Nanobody binding at a strand edge of a Halomonas protein

The surface this binder covers is a mostly hydrophobic patch, made of a beta strand, the helices beside it and some polar loops at the rim. It belongs to a 6-phosphogluconate dehydrogenase NADP-binding domain-containing protein from Halomonas aquamarina, of which the sequence here may be one domain. Every structure and binding effect described is a computational prediction, not a measurement.

Target sequence: MKQERIGFIGLGLMGKEMARHILRCGYPLTVLAHRNRSPLEAPCQEGATEVSTPAEMAKNSDIVFICVQTSEQVSEIVSGTESLMDGINT

Starting nanobody: QVQLVESGGGSAQPGGSLRLSCAVSGSISSIIYLGWFRQAPGKQRELVARIYSKDGSTNYADSVKGRFTISRDNGWNTVYLQSNSLKPEDSAVYYCNVNTFNSAFLVLRWYWGQGTQVTVSS

Here is the predicted structure of the unmutated complex.
């Protein structure tokens, strides 16, 4: 059975734990680049791939988890500029 | 979860028609769009047509505009692709595709059918 490709947006305290478990289960994981590099270090060392935009993530993912604090952030990620929905169009 | 089963593929002569169907089962209240993609040997998978659940708006690839029509039943249990004026260039595996968003868990997911072959003779 082919493993689903997973994208993860939001590497705060809870998001980091979820991303770690995903990697430990052996799924291919993509994470979103961020100006604060600290949360990205361990996932990328453990094999996660970094992308620059939600649109790039959508091209490489079958499932995307969103773990951010506000509904405005969710809206921007899903349907804003270079969003998850934009990635499907290409 | 959403499950997809395509049907209606087969052989056609140039200028002919085929009607593709995709049976959709599972939770349909979270659907963002339903659509069709295709992939010919040695090429990347490309969008053919999609229909958005929110407002019924549609999006077509330029190569199929005016020839192909996407539609769905009132219950969103079946999505159709009416493929008219078929050309050899339309030969490909056609995949049903559904995008869902679960707002309770903040999960976007793309589901793909197994594909149905369309072959238009040259």
């Amino acid at each position: 059975m082919k493993q689903e490709r997973i994208g993860f947006i939001g590497l705060g305290l809870m998001g980091k734990e979820m991303a770690r478990h995903i990697l430990r289960c052996g799924y291919p994981l993509t994470v979103l680049a961020h100006r604060n590099r600290s949360p990205l270090e361990a996932p990328c060392q453990e094999g996660a791939t970094e992308v620059s935009t939600p649109a790039e993530m959508a091209k490489n993912s079958d499932i995307v988890f969103i773990c951010v604090q506000t509904s405005e952030q969710v809206s921007e990620i899903v349907s804003g500029t270079e969003s998850l929905m934009d990635g499907i169009n290409t | 979860q959403v499950q997809l089963v395509e049907s209606g593929g087969g052989s056609a002569q140039p200028g002919g028609s085929l009607r593709l169907s995709c049976a959709v089962s599972g939770s349909i209240s979270s659907i963002i769009y339903l659509g069709w993609f295709r992939q010919a040997p040695g090429k990347q998978r490309e969008l053919v047509a999609r229909i958005y659940s929110k407002d019924g708006s549609t999006n077509y690839a330029d190569s199929v505009k005016g020839r192909f029509t996407i539609s769905r039943d009132n219950g969103w249990n079946t999505v159709y692709l009416q493929s008219n004026s078929l050309k050899p260039e339309d030969s490909a595996v056609y995949y049903c595709n559904v995008n869902t968003f679960n707002s309770a868990f903040l999960v976007l997911r793309w589901y793909w059918g197994q594909g149905t072959q369309v072959t238009v003779s040259s």

Numbering runs sequentially along each chain, and all swaps are in the binder. The binder's CDR3 loop lies along the target strand, with L106, L108 and W110 making backbone hydrogen bonds to target I66, V64 and D62. CDR1 rests on target M85 and I88, and CDR2 reaches target N89. Each trial modifies the current lead, the best design so far, which is initially the starting nanobody.

Trial 1 makes the swaps N99L and F101S, and predicted binding is reduced. Both sit in CDR3, where N99 grazes target M85 and F101 lightly meets target I66, V74 and V78. The variant has no reliable pose. Serine may suit that greasy patch poorly, but the two effects cannot be separated.

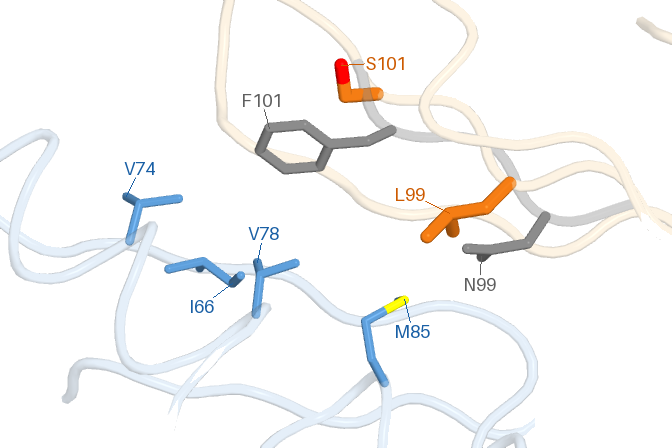
N99L and F101S with target I66, V74, V78 and M85; in close-ups, old side chains are gray, new ones orange and target residues blue. In every panel, a dashed line is a polar contact in that particular model; the description keeps to bonds found in a majority of the models.

Trial 2 combines R50H with R109W, and predicted binding is greatly reduced. In the lead, R50 of CDR2 hydrogen-bonds to target N89, while R109 of CDR3 forms a salt bridge with target E4 and lies against I63. The variant cannot be placed with confidence, perhaps because two long polar side chains go at once.

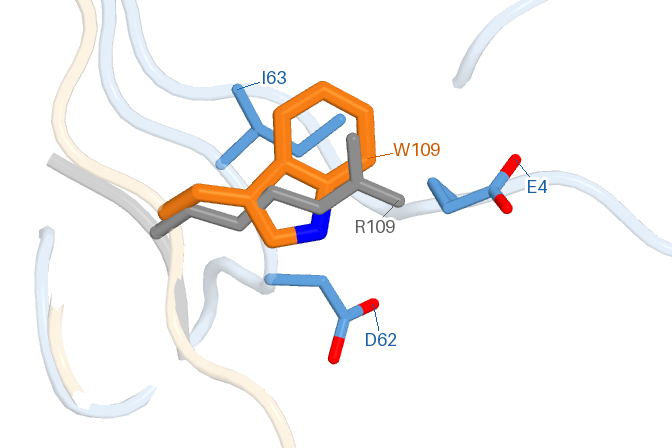
R109W with target E4, D62 and I63.

In trial 3, R50Y with R109N is predicted to be strongly deleterious. No dependable pose emerges. Both replacements can hydrogen-bond, but neither has arginine's charge or flexible reach toward target N89 and E4.

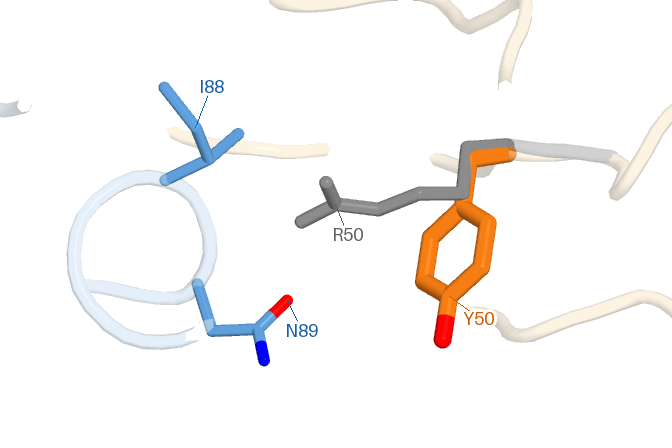
R50Y, overlaid on the earlier design's pose, with target I88 and N89.

Trial 4 introduces Y52E and L108R, and predicted binding falls sharply. Y52 of CDR2 only brushes target M85 and N89, whereas L108 nestles against target V78 and L84. The variant's placement is uncertain. Burying a charge among hydrocarbons is costly, which makes L108R a plausible cause.

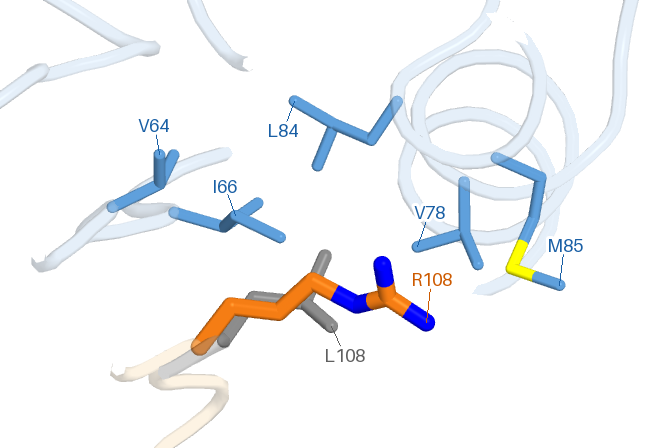
L108R with target V64, I66, V78, L84 and M85.

With F101Q and L108I, trial 5 shows a large drop in predicted binding. No convincing complex forms in the model. Glutamine brings a polar amide toward target I66, V74 and V78, and isoleucine branches close to a backbone that pairs with target V64. Either could interfere.

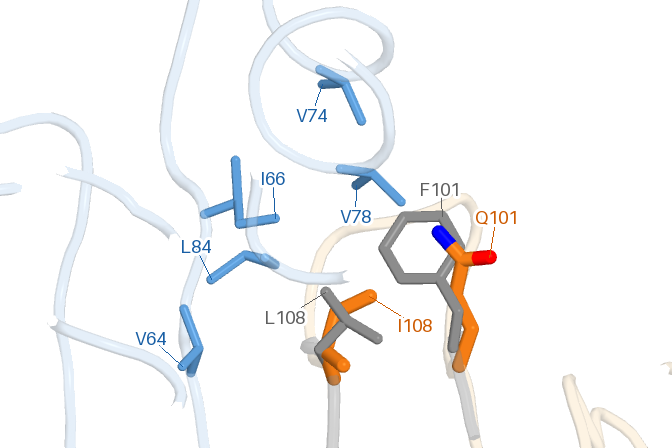
L108I and F101Q with target V64, I66, V74, V78 and L84.

Trial 6 pairs R50T with F101L, which is predicted to be highly deleterious. The pose is unresolved. Leucine keeps position 101 hydrophobic, though smaller, while threonine is probably too short to replace the bond from R50 to target N89.

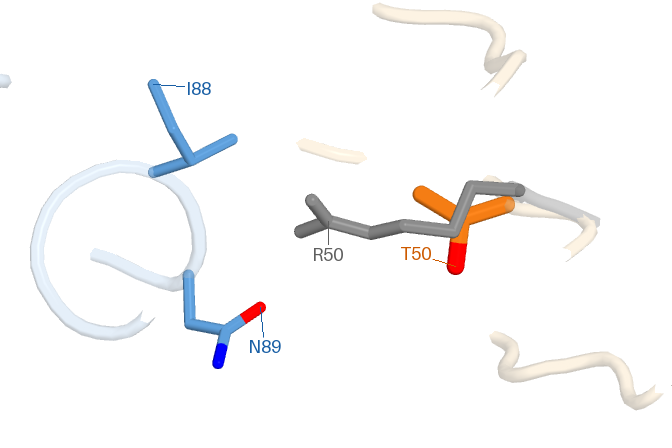
R50T, overlaid on the earlier design's pose, with target I88 and N89.

Trial 7 tests Y33W and R50K, and predicted binding is much reduced. Y33 of CDR1 rests on target M85 and I88, and the variant has no trustworthy pose. Tryptophan needs more room, and lysine keeps arginine's charge without its flat array of hydrogen-bond donors, so even conservative swaps may matter here.

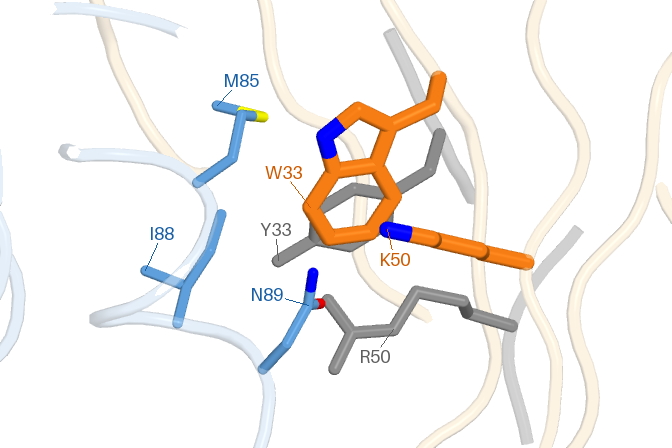
Y33W and R50K with target M85, I88 and N89.

Trial 8 brings Y33F and L108E, with a steep loss of predicted binding. Phenylalanine keeps the ring that meets target M85 and I88, whereas glutamate points a charge toward target V78 and L84. The charge seems the likelier problem, although no reliable pose is available to check.

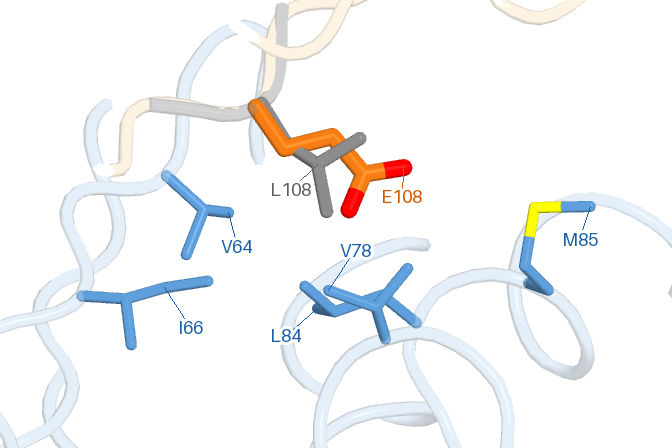
L108E with target V64, I66, V78, L84 and M85.

In trial 9, R50N and V107S greatly reduce predicted binding. The model cannot settle on a pose. Asparagine shortens the reach toward target N89, and serine removes the hydrophobic CDR3 side chain lying against target F65. So far every swap of R50 accompanies a large predicted loss, though always alongside another swap.

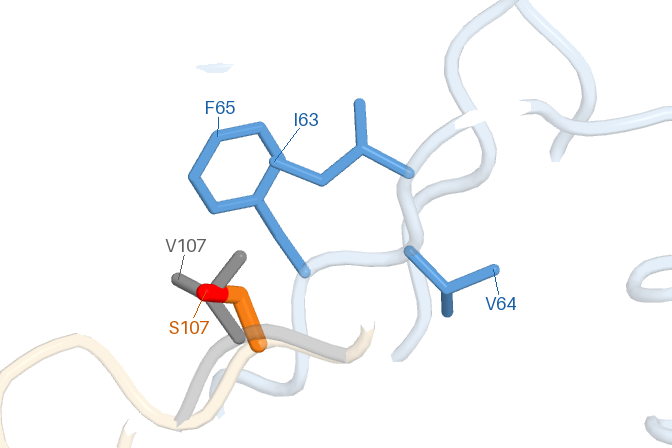
V107S with target I63, V64 and F65.

Trial 10 makes Y52F and L106K, and predicted binding is essentially unchanged. F52 still skims target M85 but no longer N89. K106 loses leucine's contact with target V74, yet keeps both the backbone bond and the packing with I66, presumably through its hydrocarbon stem. The starting design remains the current lead.

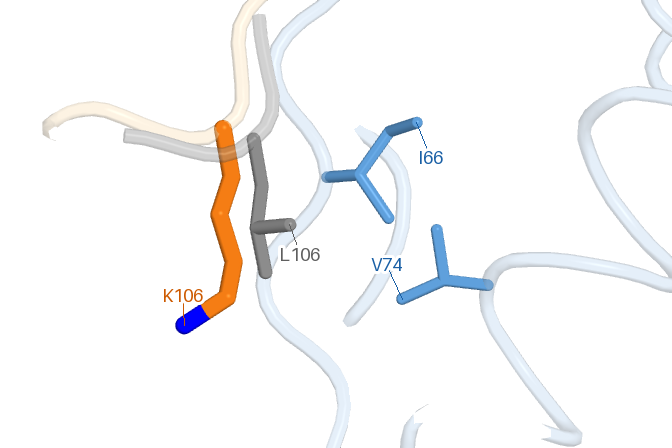
L106K with target I66 and V74.

Trial 11 joins I32A to L106F and is predicted to be deleterious. In the lead, I32 of CDR1 leans on target M85, and L106 on target I66 and V74. The variant's pose is uncertain. Alanine may leave M85 less covered, but the new ring could also contribute.

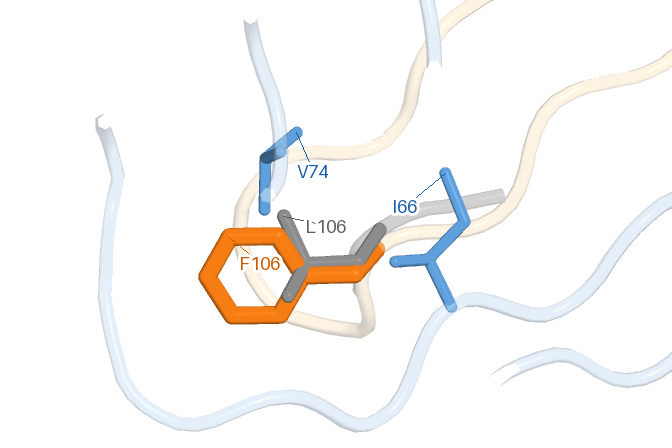
L106F with target I66 and V74.

Trial 12 combines N99L with R109W, and predicted binding is improved. Where N99 only grazed target M85, L99 presses against target I88. W109 keeps the contact with target I63 but gives up the E4 salt bridge. Binder L108 gains packing with target V64 and I88, while I32 loses its packing with M85. Added hydrophobic contact may outweigh the lost charge pair. Both swaps also appeared in unfavorable pairs, so a pair's result need not describe each member. This variant becomes the current lead.

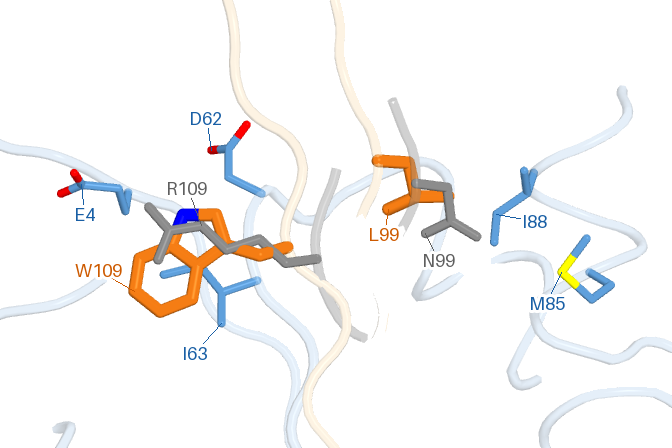
R109W and N99L with target E4, D62, I63, M85 and I88.

In trial 13, I32G with L108A is predicted to be strongly deleterious. In the lead, I32 lightly touches target M85, and L108 fits against target V64, L84 and I88. No credible pose remains. Both swaps remove hydrophobic bulk, and glycine may also loosen CDR1.

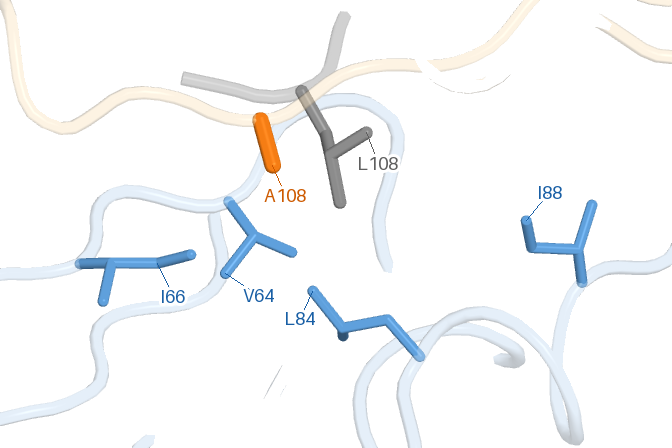
L108A with target V64, I66, L84 and I88.

Trial 14 makes L106Y and W109R, and predicted binding is reduced. Y106 keeps leucine's contacts with target I66 and V74, and R109 restores the salt bridge to target E4 while still touching I63. Binder L99 gains target M85, but L108 loses its packing with V64 and I88. These contacts do not clearly explain the decline.

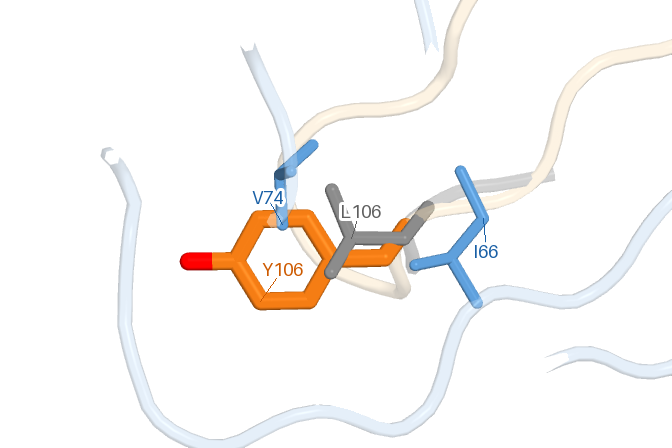
L106Y with target I66 and V74.

Trial 15 pairs L108A with W109R, and predicted binding is greatly improved. A108 keeps the backbone bond to target V64 but sheds leucine's side-chain contacts, and R109 trades packing on target I63 for the E4 salt bridge. The pose shifts. Binder I32 now meets target M85, framework L47 meets I88, and R50 bonds to the M85 backbone, while Y33 and L99 move off I88.

A small side chain at 108 may let the binder settle into this arrangement. Yet alanine fared poorly alongside I32G, as did R109 alongside L106Y, so the credit belongs to the pair. The current lead now carries L99 and A108, with arginine back at 109.

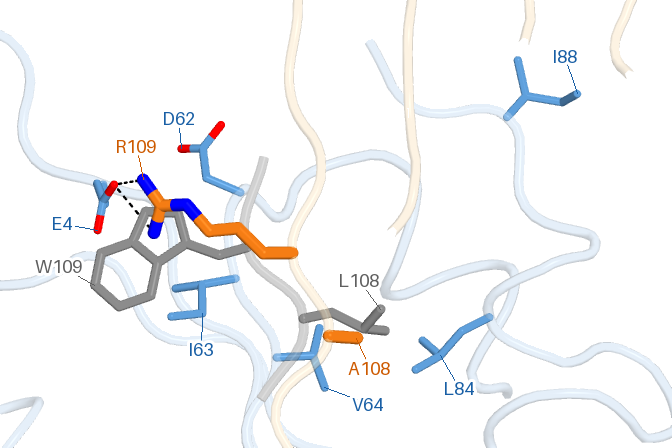
L108A and W109R with target E4, D62, I63, V64, L84 and I88.

Trial 16 introduces Y52L and W110N, and predicted binding is sharply reduced. L52 still touches target M85 but cannot make tyrosine's hydrogen bond to its backbone. W110 spans target A58, S61, D62, V64, L84 and N89, whereas N110 meets only I88 and loses the backbone bond to D62. Binder I32 and L47 also lose their packing. New contacts, including a salt bridge from R50 to target D86, apparently cannot compensate.

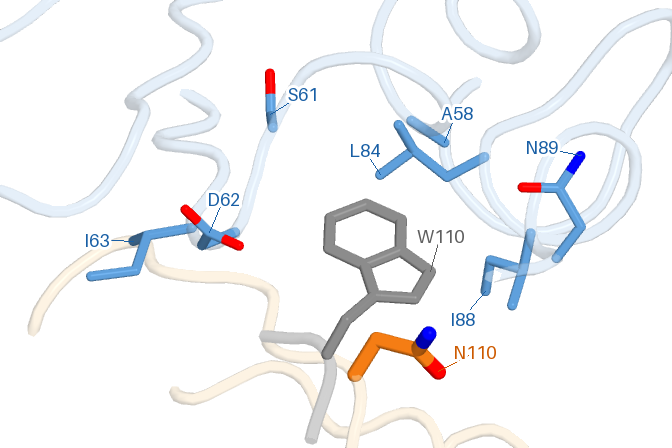
W110N with target A58, S61, D62, I63, L84, I88 and N89.

In trial 17, L106N and A108L are predicted to be highly deleterious. Both backbone bonds survive. N106 loses target V74, and L108 regains target L84. Binder R50 leaves the backbone of target M85 and D86 for N89, and Y33 replaces L47 on target I88. This resembles the starting arrangement, supporting the idea that bulk at 108 opposes the shifted pose, although N106 may share responsibility.

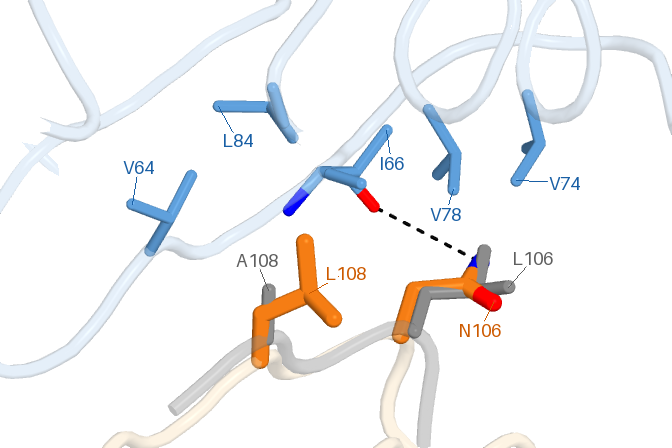
A108L and L106N with target V64, I66, V74, V78 and L84.

Trial 18 makes G56D and L99N, and predicted binding drops steeply. Position 56 in CDR2 has no stable target contact before or after. L99 lies against target M85, while N99 holds nothing steadily. Binder L47 loses target I88, and R50 loses its bonds to the M85 and D86 backbone. Leucine probably helps support this pose, though an indirect effect of G56D is possible.

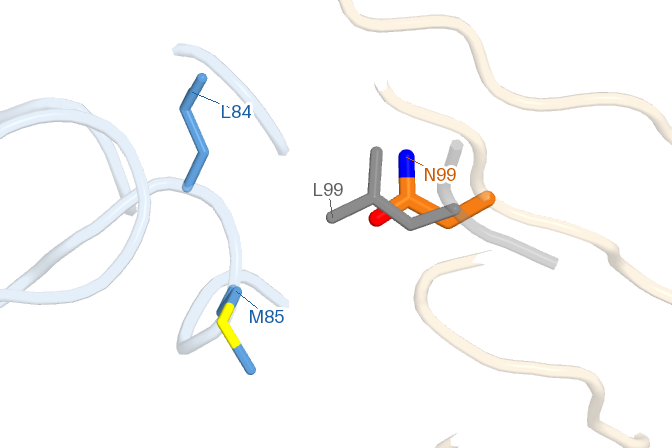
L99N with target L84 and M85.

Trial 19 combines R50L with W110V, and predicted binding is greatly reduced. The variant has no dependable pose. Leucine cannot donate arginine's hydrogen bonds to the backbone of target M85, D86 and G87, and valine is probably too small to fill tryptophan's place between target A58, V64 and L84.

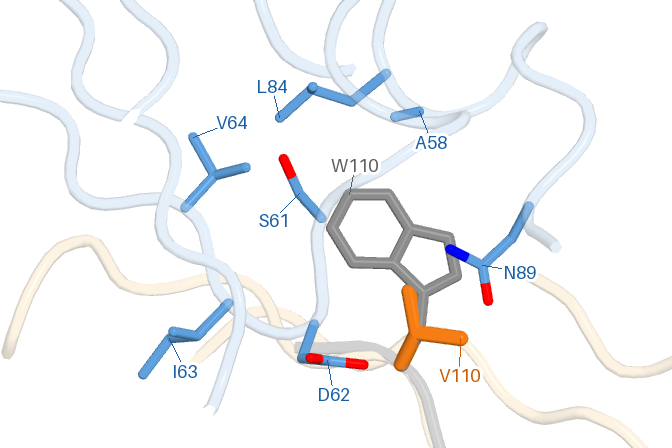
W110V, overlaid on the earlier design's pose, with target A58, S61, D62, I63, V64, L84 and N89.

The best design overall comes from trial 15 and differs from the start only by N99L and L108A. Its predicted binding is greatly improved, and its interface is modelled with confidence.

Final nanobody: QVQLVESGGGSAQPGGSLRLSCAVSGSISSIIYLGWFRQAPGKQRELVARIYSKDGSTNYADSVKGRFTISRDNGWNTVYLQSNSLKPEDSAVYYCNVLTFNSAFLVARWYWGQGTQVTVSS

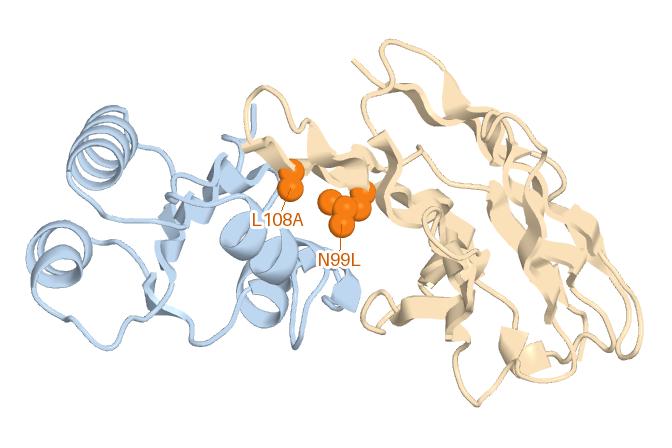
The whole final complex, with the target pale blue, the binder pale orange and side chains that differ from the start as orange spheres.

For this target, the predictions favor a CDR3 whose positions 106, 108 and 110 pair backbone to backbone with target I66, V64 and D62. Along it, they favor a large aromatic at 110, alanine at 108 together with arginine at 109 facing target E4, and hydrophobic side chains at 101 and 107. Position 106 appears more tolerant, accepting lysine in one pair.

Beside the strand, they favor I32, Y52 and L99 around target M85, with R50 donating hydrogen bonds to the backbone of target residues 85 to 87. The binder's framework completes the interface, with F37 and L47 on target I88 and W112 on target N89 and T90.

The predictions argue against replacing R50, shrinking I32 or W110, putting a charge at 108, or making 99 or 101 polar. Because every trial changes two residues, each of these preferences is an inference from pairs.